# Side-chain substitutions in a minibinder against a single-stranded DNA-binding protein

An open β-sheet presents a binder with mixed chemistry: aromatic rings lie beside charged and polar groups that are costly to strip of water. Such a surface, with its adjoining loops, formed the site on the single-stranded DNA-binding protein from *Novosphingobium*. All structures and binding changes described here were computed, and none was measured.

Target sequence: MNKVFLSGRITSDITRFGTDTKGGVSFSLVTSRPVIKDGQVVKGEDGYPETYDQFHTIKAFNGLAKSIANHKKKGDKLLVTGEIRYTKNEKDGRTFYNTDIVADEIEFL

Starting binder, 91 residues with three helices: DLLEELRRLIDQAMDLLFEFEEGPSEELIQQLNQVFAQIAQIMDQLYAEIEANEDEPDGEEAEEEAEEIFWQFFSLYFQFQRAEYEYEQSQ

Structure prediction before any mutation:
Amino acid sequence: MNKVFLSGRITSDITRFGTDTKGGVSFSLVTSRPVIKDGQVVKGEDGYPETYDQFHTIKAFNGLAKSIANHKKKGDKLLVTGEIRYTKNEKDGRTFYNTDIVADEIEFL
Amino acid sequence: DLLEELRRLIDQAMDLLFEFEEGPSEELIQQLNQVFAQIAQIMDQLYAEIEANEDEPDGEEAEEEAEEIFWQFFSLYFQFQRAEYEYEQSQ
Repeated sequence: MNKVFLSGRITSDITRFGTDTKGGVSFSLVTSRPVIKDGQVVKGEDGYPETYDQFHTIKAFNGLAKSIANHKKKGDKLLVTGEIRYTKNEKDGRTFYNTDIVADEIEFL
Repeated sequence: DLLEELRRLIDQAMDLLFEFEEGPSEELIQQLNQVFAQIAQIMDQLYAEIEANEDEPDGEEAEEEAEEIFWQFFSLYFQFQRAEYEYEQSQ
């Protein structure tokens, strides 16, 4: 079983390719945890909790991609269900490693 | 052809991204944004051609190639976004 559940905020413009029926979208989603120090939540300058942020690359295809692109934008909340996928790109002996989330379901929050 | 142009632009993006990782700058951010914008535009054209020719004998092969380029592009694009975020935090 390869299943991932992420609830977070869209942190990038949603890049869309293709047509309504063949194509995809990609965007960055942040999930956040409060920073805890000495058993207490650390607060930032604005009085809100500081967070550990983790950024996830989300990819979606076809009808799901259309739904996201038409209804969501940077800053919006989203629940993503999908699977984790590892990729790499190589050039001239150097390698880029990436971890991607391929969405199979979304829930607008 | 669109696939050849995409591969060329992806190669260019990789070179710029390696350079950005070695020495981040606002100039490299602008260049990377421009290259990724060109890739995005050509990807739109490619998917439109795939849909128009889906009944062609080589349509499935063209879709598979586009999917591979799509994976490669987004891997590089989000590598750039993470690096840009870190650079902006250091400013």

Each design was made from the current lead, initially the starting binder, and compared with it. Substitutions always refer to the binder.

## Glu21→Ile/Glu51→Gly

Glu21 in helix 1 and Glu51 in helix 2 had no assignable partners, because the starting binder could not be placed reliably on the target. Changing them to isoleucine and glycine was predicted to be harmless but brought no gain. Placement remained uncertain, and the starting binder stayed the lead.

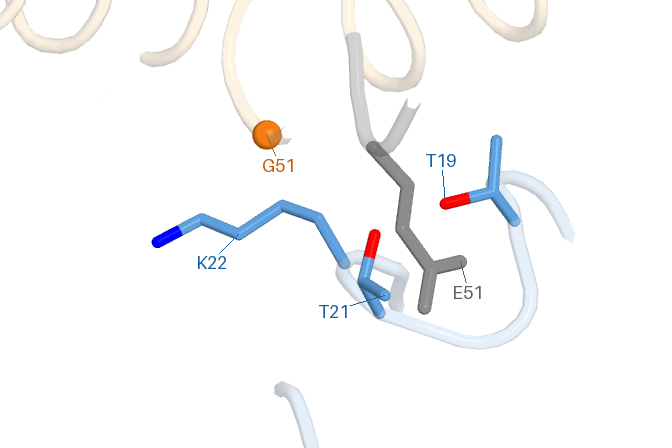
Glu51→Gly near target Thr19, Thr21 and Lys22, with the old side chain gray, the new one orange and target residues blue. Only one of the repeated predictions is pictured each time, with dashes for its possible hydrogen bonds; some don't hold up in repeat predictions, and the text doesn't count them.

## Trp71→Met/Tyr85→Phe

Trp71 and Tyr85, both in helix 3, likewise lacked defined contacts. Their replacement was predicted to be very helpful, and this design became the lead. A defined complex emerged, with Met71 against target Lys59, Arg85 and Asp100, while Phe85 made no consistent contact. Flexible methionine may have fitted among these charged side chains better than a rigid indole, although neither substitution was tested alone.

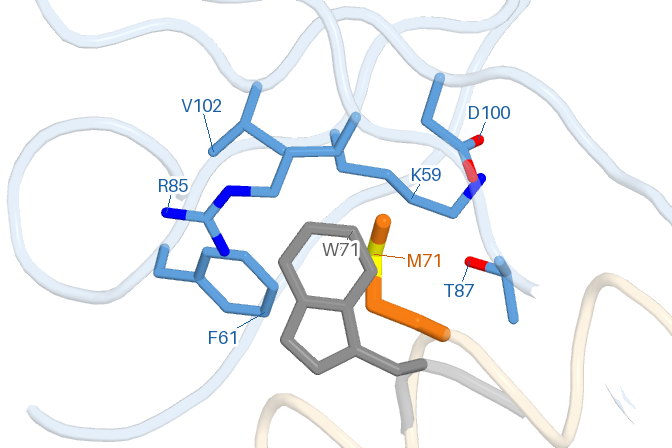
Trp71→Met with target Lys59, Phe61, Arg85 and Asp100.

## Asp11→His/Glu51→Leu

Asp11 in helix 1 formed a salt bridge with target Lys91. Glu51 hydrogen-bonded to target Thr19 and Thr21 and lay against Lys22. Histidine and leucine here were predicted to be harmful and were discarded. Both still touched the target, but the salt bridge and hydrogen bonds disappeared. Those polar losses probably outweighed the contacts gained along helix 3.

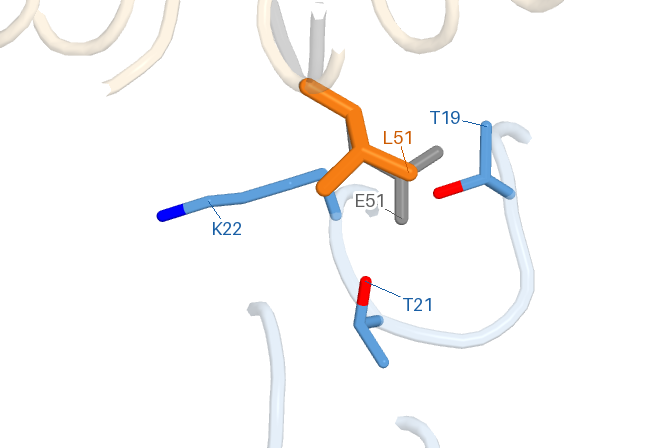
Glu51→Leu beside target Thr19, Thr21 and Lys22.

## Ser75→Ala/Phe78→Glu

In helix 3, Ser75 hydrogen-bonded to target Asn89 and touched Asn98, while Phe78 rested on target Thr57. The pair of substitutions was predicted to be helpful and was carried forward. Ala75 sat against target Thr87 and Asn98. Glu78 formed a salt bridge with target Lys59 and a hydrogen bond with Asn98, which plausibly compensated for the like charge of target Asp100 nearby.

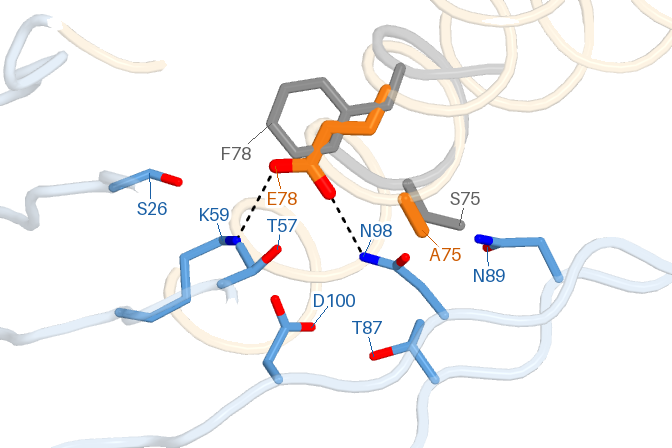
Ser75→Ala/Phe78→Glu among target Thr57, Lys59, Thr87, Asn89, Asn98 and Asp100.

## Tyr47→Phe/Glu51→Asp

Tyr47 in helix 2 covered target Phe17, Gly18, Lys22 and Gly23, while Glu51 bonded to the threonines of that loop. Removing the tyrosine hydroxyl and shortening the acid was predicted to be harmless, leaving the lead unchanged. Both new residues kept the old partners, suggesting that the ring and carboxylate mattered more than the atoms removed.

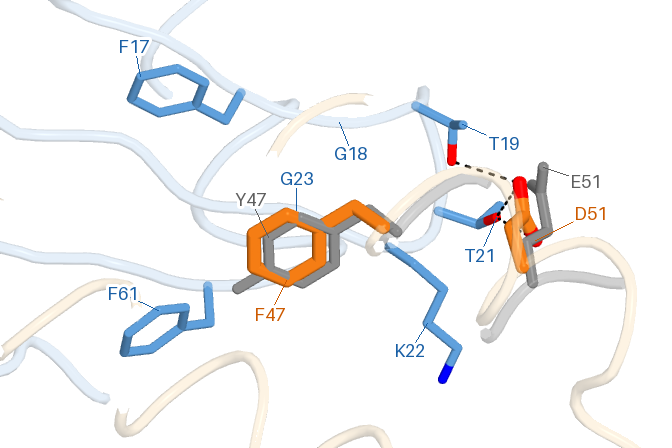
Tyr47→Phe/Glu51→Asp with target Phe17, Gly18, Thr19, Thr21, Lys22 and Gly23.

## Glu22→Val/Asp44→Tyr/Phe70→Trp

Glu22 in helix 1 grazed target Arg94, and Asp44 in helix 2 hydrogen-bonded to the backbone of target Gly18. Phe70 in helix 3 nestled among target Phe17, Gly24, Val25, Lys59 and Phe61. The combined change was predicted to be very harmful and was dropped.

Trp70 lost target Gly24, Val25 and Lys59, meeting Gly18 and Gly23 instead. Tyr44 gave up the backbone bond, Val22 had no stable partner, and helix 2 lost packing elsewhere. The indole may have been too large for the site, but its effect was not isolated.

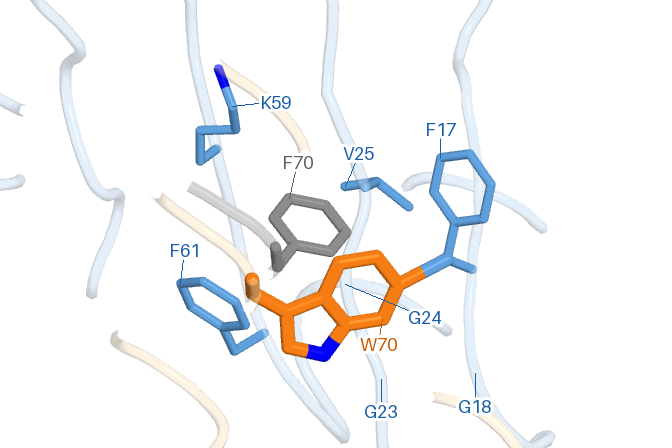
Phe70→Trp among target Phe17, Gly24, Val25, Lys59 and Phe61.

## Tyr47→Phe/Glu67→Gln/Gln79→Asn

Tyr47 lay over target Phe17 and the following loop. In helix 3, Glu67 touched target Phe61 and paired with Arg85, while Gln79 touched target Phe96. Together the substitutions were predicted to be helpful, giving a new lead.

Phe47 kept its partners, and Gln67 stayed on target Phe61 without the salt bridge. Asn79 retained target Phe96 and added a hydrogen bond to the Tyr97 backbone, while binder Gln72 gained a backbone hydrogen bond with target Asn89. Since Phe47 had appeared earlier without benefit, the helix 3 changes were the likelier source of the gain.

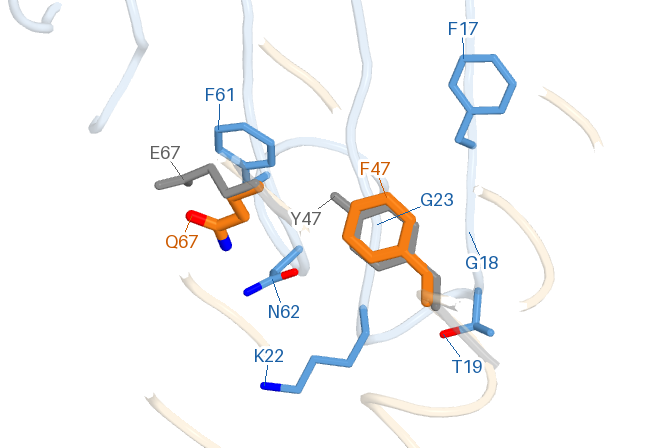
Tyr47→Phe/Glu67→Gln near target Phe17, Lys22, Phe61 and Asn62.

## Met14→Thr/Asp44→Gln

Met14 in helix 1 contacted target Asn89 and Lys91, and Asp44 touched target Phe17 while bonding to Gly18. Threonine and glutamine were predicted to be harmless, without advancing the lead. Thr14 met target Phe96 instead, Gln44 preserved the backbone bond, and binder Gln72 disengaged from target Asn89. The lost contacts were apparently dispensable or offset.

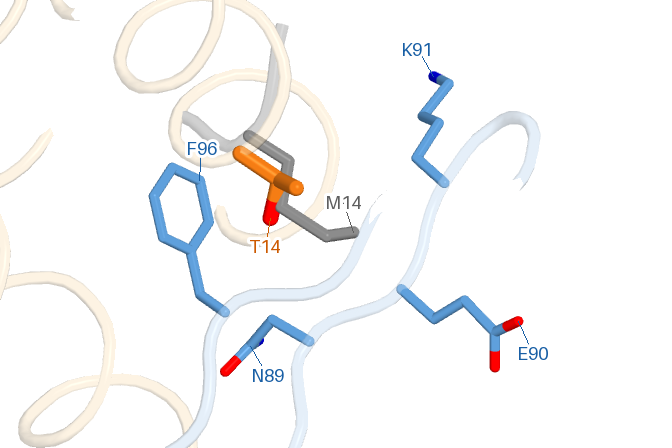
Met14→Thr with target Asn89, Glu90, Lys91 and Phe96.

## Asp15→Glu/Phe70→Tyr

Asp15 in helix 1 made a salt bridge with target Lys91, and Phe70 reached target Gly24 and Val25. These conservative substitutions were predicted to be highly harmful and were not kept. Glu15 preserved the bridge, whereas Tyr70 lost Gly24 and Val25, and binder Asn79 lost its bond to target Tyr97. A hydroxyl with no room or partner at position 70 was the more plausible cause.

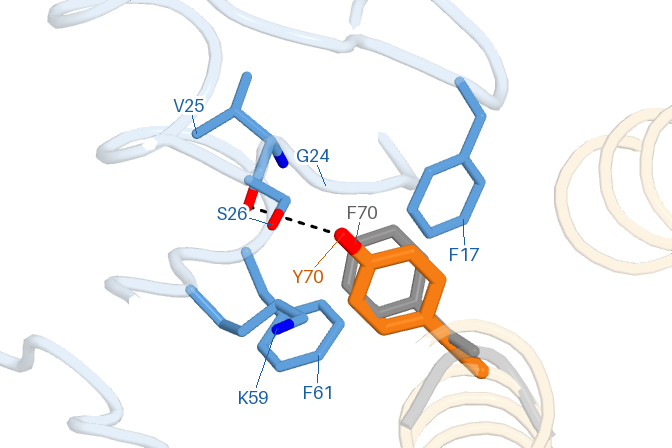
Phe70→Tyr among target Phe17, Gly24, Val25, Ser26, Lys59 and Phe61.

## Met14→Thr/Glu22→Asp/Asp44→Gln

In the current lead, Met14 touched target Asn89 and Lys91, Glu22 paired with target Arg94, and Asp44 bonded to target Gly18. This combination was predicted to be harmless, with no benefit, and was set aside. Thr14 only brushed the target, but Asp22 kept the salt bridge and Gln44 the backbone bond. Side-chain length seemed adjustable at positions 22 and 44 when the polar interaction survived.

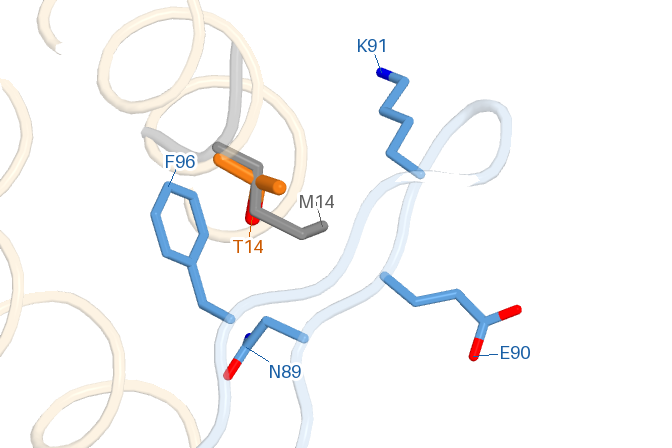
Met14→Thr beside target Asn89, Glu90, Lys91 and Phe96.

## Met43→Lys/Phe47→Trp

Met43 and Phe47 in helix 2 both leaned on target Phe17, with Phe47 also covering the adjacent loop. The prediction for lysine and tryptophan was strongly harmful, so the lead stood. Both retained those contacts, and Trp47 also reached target Phe61. However, binder Ala40 and Asp44 left target Phe17, and binder Ile50 left target Lys22. The larger ring may have wedged the helix away, and partly burying a charge could have added a penalty.

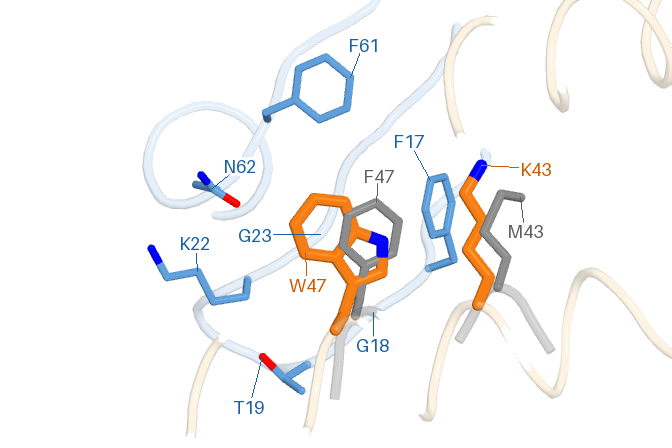
Met43→Lys/Phe47→Trp with target Phe17, Gly18, Lys22, Gly23 and Phe61.

## Gln67→Val/Ala75→Ser

Gln67 rested on target Phe61, and Ala75 on target Thr87 and Asn98. Introducing valine and serine was predicted to be harmful, and neither was retained. The local packing persisted, and Ser75 even added hydrogen bonds to target Asn89 and Asn98. Elsewhere, binder Met43 and Asp44 lost target Phe17, and binder Gln72 lost its backbone bond. The new bonds may not have repaid the cost of dehydrating serine, and both new residues favor helices less than those they replaced.

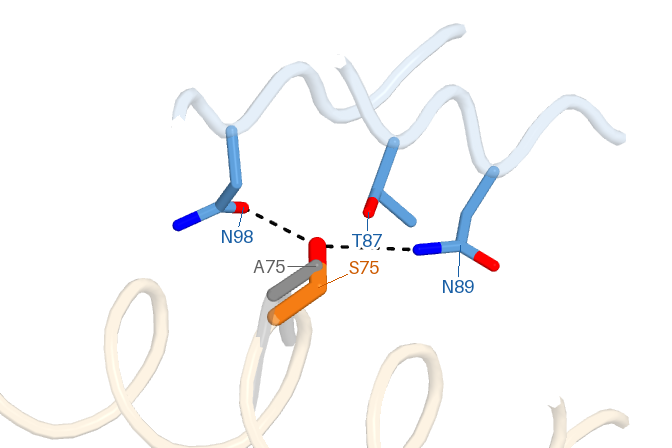
Ala75→Ser near target Thr87, Asn89 and Asn98.

## Glu63→Gly/Glu78→Tyr

Glu63 in helix 3 paired with target Lys22 and hydrogen-bonded to Asn62, much as Glu78 did with target Lys59 and Asn98. Exchanging both acids was predicted to be harmful, and the lead was unchanged. Gly63 made no lasting contact, while Tyr78 touched target Thr57 and bonded to Ser26. Loss of the salt bridges was a likely cause, perhaps compounded by glycine loosening the helix.

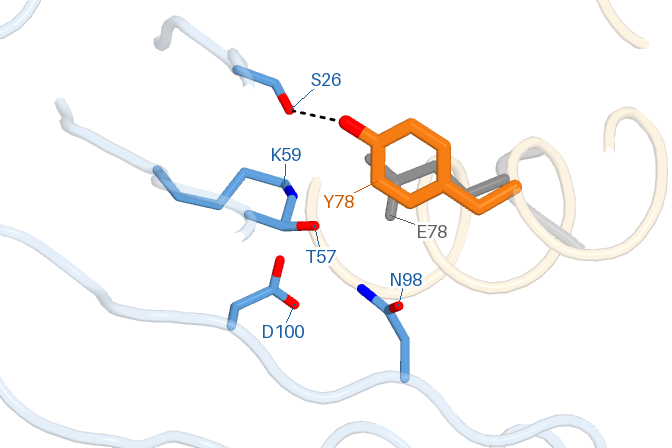
Glu78→Tyr with target Ser26, Thr57, Lys59, Asn98 and Asp100.

## Phe18→Tyr/Leu76→Thr

Phe18 in helix 1 lay along target Arg94, Thr95 and Phe96, and Leu76 in helix 3 touched target Asn89 and Phe96. The more polar pair was predicted to be harmless but did not displace the lead. Tyr18 kept only target Arg94, and Thr76 hydrogen-bonded to target Asn89. Binder Met14 gained contact with target Phe96, possibly making up for the lost packing.

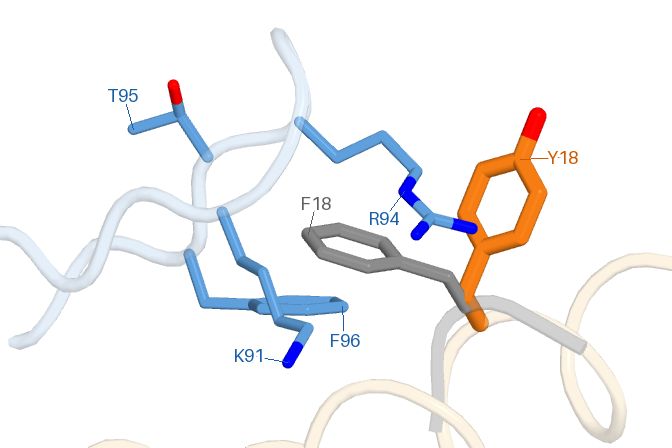
Phe18→Tyr beside target Lys91, Arg94, Thr95 and Phe96.

## Gln67→Thr/Glu78→Gln

Gln67 contacted target Phe61, while Glu78 engaged target Lys59 and Asn98. Their substitution was predicted to be very harmful and was rejected. Thr67 stayed on Phe61, but Gln78 lost the salt bridge and hydrogen bond and only skimmed the sheet. Binder Met43, Asp44 and Phe47 also lost target Phe17. Because glutamine closely matches glutamate in size, charge probably mattered at position 78, though β-branched Thr67 may have contributed.

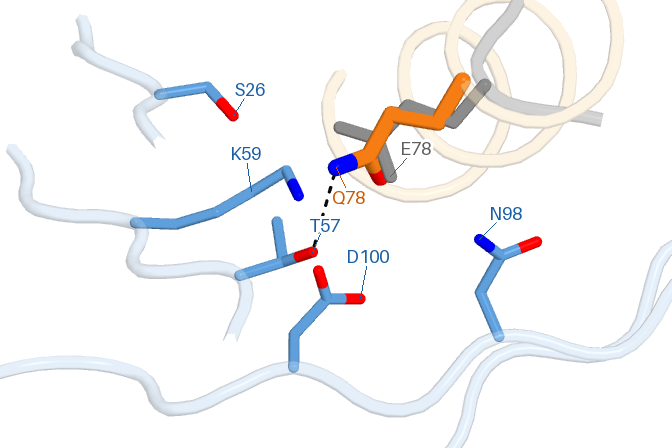
Glu78→Gln among target Ser26, Thr57, Lys59, Asn98 and Asp100.

## Glu51→Asp/Met71→Phe/Glu78→Trp

Glu51 bonded to target Thr19 and Thr21, Met71 lay against target Lys59, Phe61 and Asp100, and Glu78 paired with Lys59. This set was predicted to be harmful and was not adopted. Asp51 kept the Thr19 bond, and Phe71 additionally reached target Arg85, Thr87 and Val102, but Trp78 touched only target Thr57. The broader packing and a new salt bridge from binder Glu68 to target Arg85 apparently did not compensate for losing Glu78.

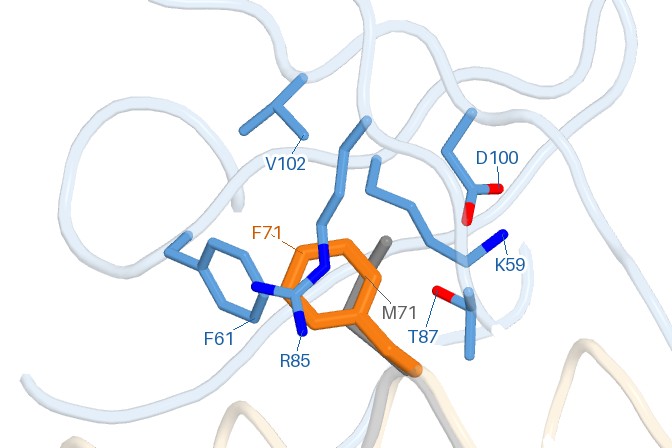
Met71→Phe with target Lys59, Phe61, Arg85, Thr87, Asp100 and Val102.

## The resulting binder

The best design carried Tyr47→Phe/Glu67→Gln/Trp71→Met/Ser75→Ala/Phe78→Glu/Gln79→Asn/Tyr85→Phe. It had a confidently modelled interface and was predicted to be far better than the starting binder.

Final sequence: DLLEELRRLIDQAMDLLFEFEEGPSEELIQQLNQVFAQIAQIMDQLFAEIEANEDEPDGEEAEEEAQEIFMQFFALYENFQRAEFEYEQSQ

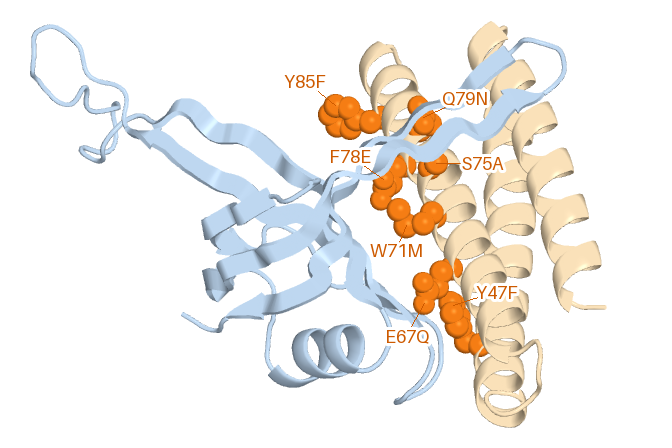
The final complex, with the target pale blue, the binder pale orange and side chains that differ from the start as orange spheres.

## What the predictions favored

The predictions favored a close-fitting nonpolar center bordered by matched polar groups, although every preference was inferred from combined substitutions. Binder Met43, Phe47, Phe70, Phe73 and Phe74 gathered around target Phe17. Phenylalanine was preferred at position 70, where it reached target Gly24 and Val25, while position 47 accepted phenylalanine or tyrosine. Along helix 3, the better designs carried flexible Met71, small Ala75 and the amides Gln67 and Asn79.

Among the polar positions, glutamate at 78, facing target Lys59 and Asn98, had the most consistent support. Acids also appeared useful at binder position 51 for target Thr19 and Thr21, at 63 for target Lys22, and at 11 for target Lys91. Binder positions 14, 18, 22, 44 and 76 tolerated some variation.

The predictions disfavored larger rings at binder positions 47 and 70, lysine at 43, β-branched residues at 67 and uncharged replacements at 78. Extra packing or hydrogen bonds brought no predicted advantage when they came at the expense of the cluster around target Phe17 or the salt bridge to target Lys59.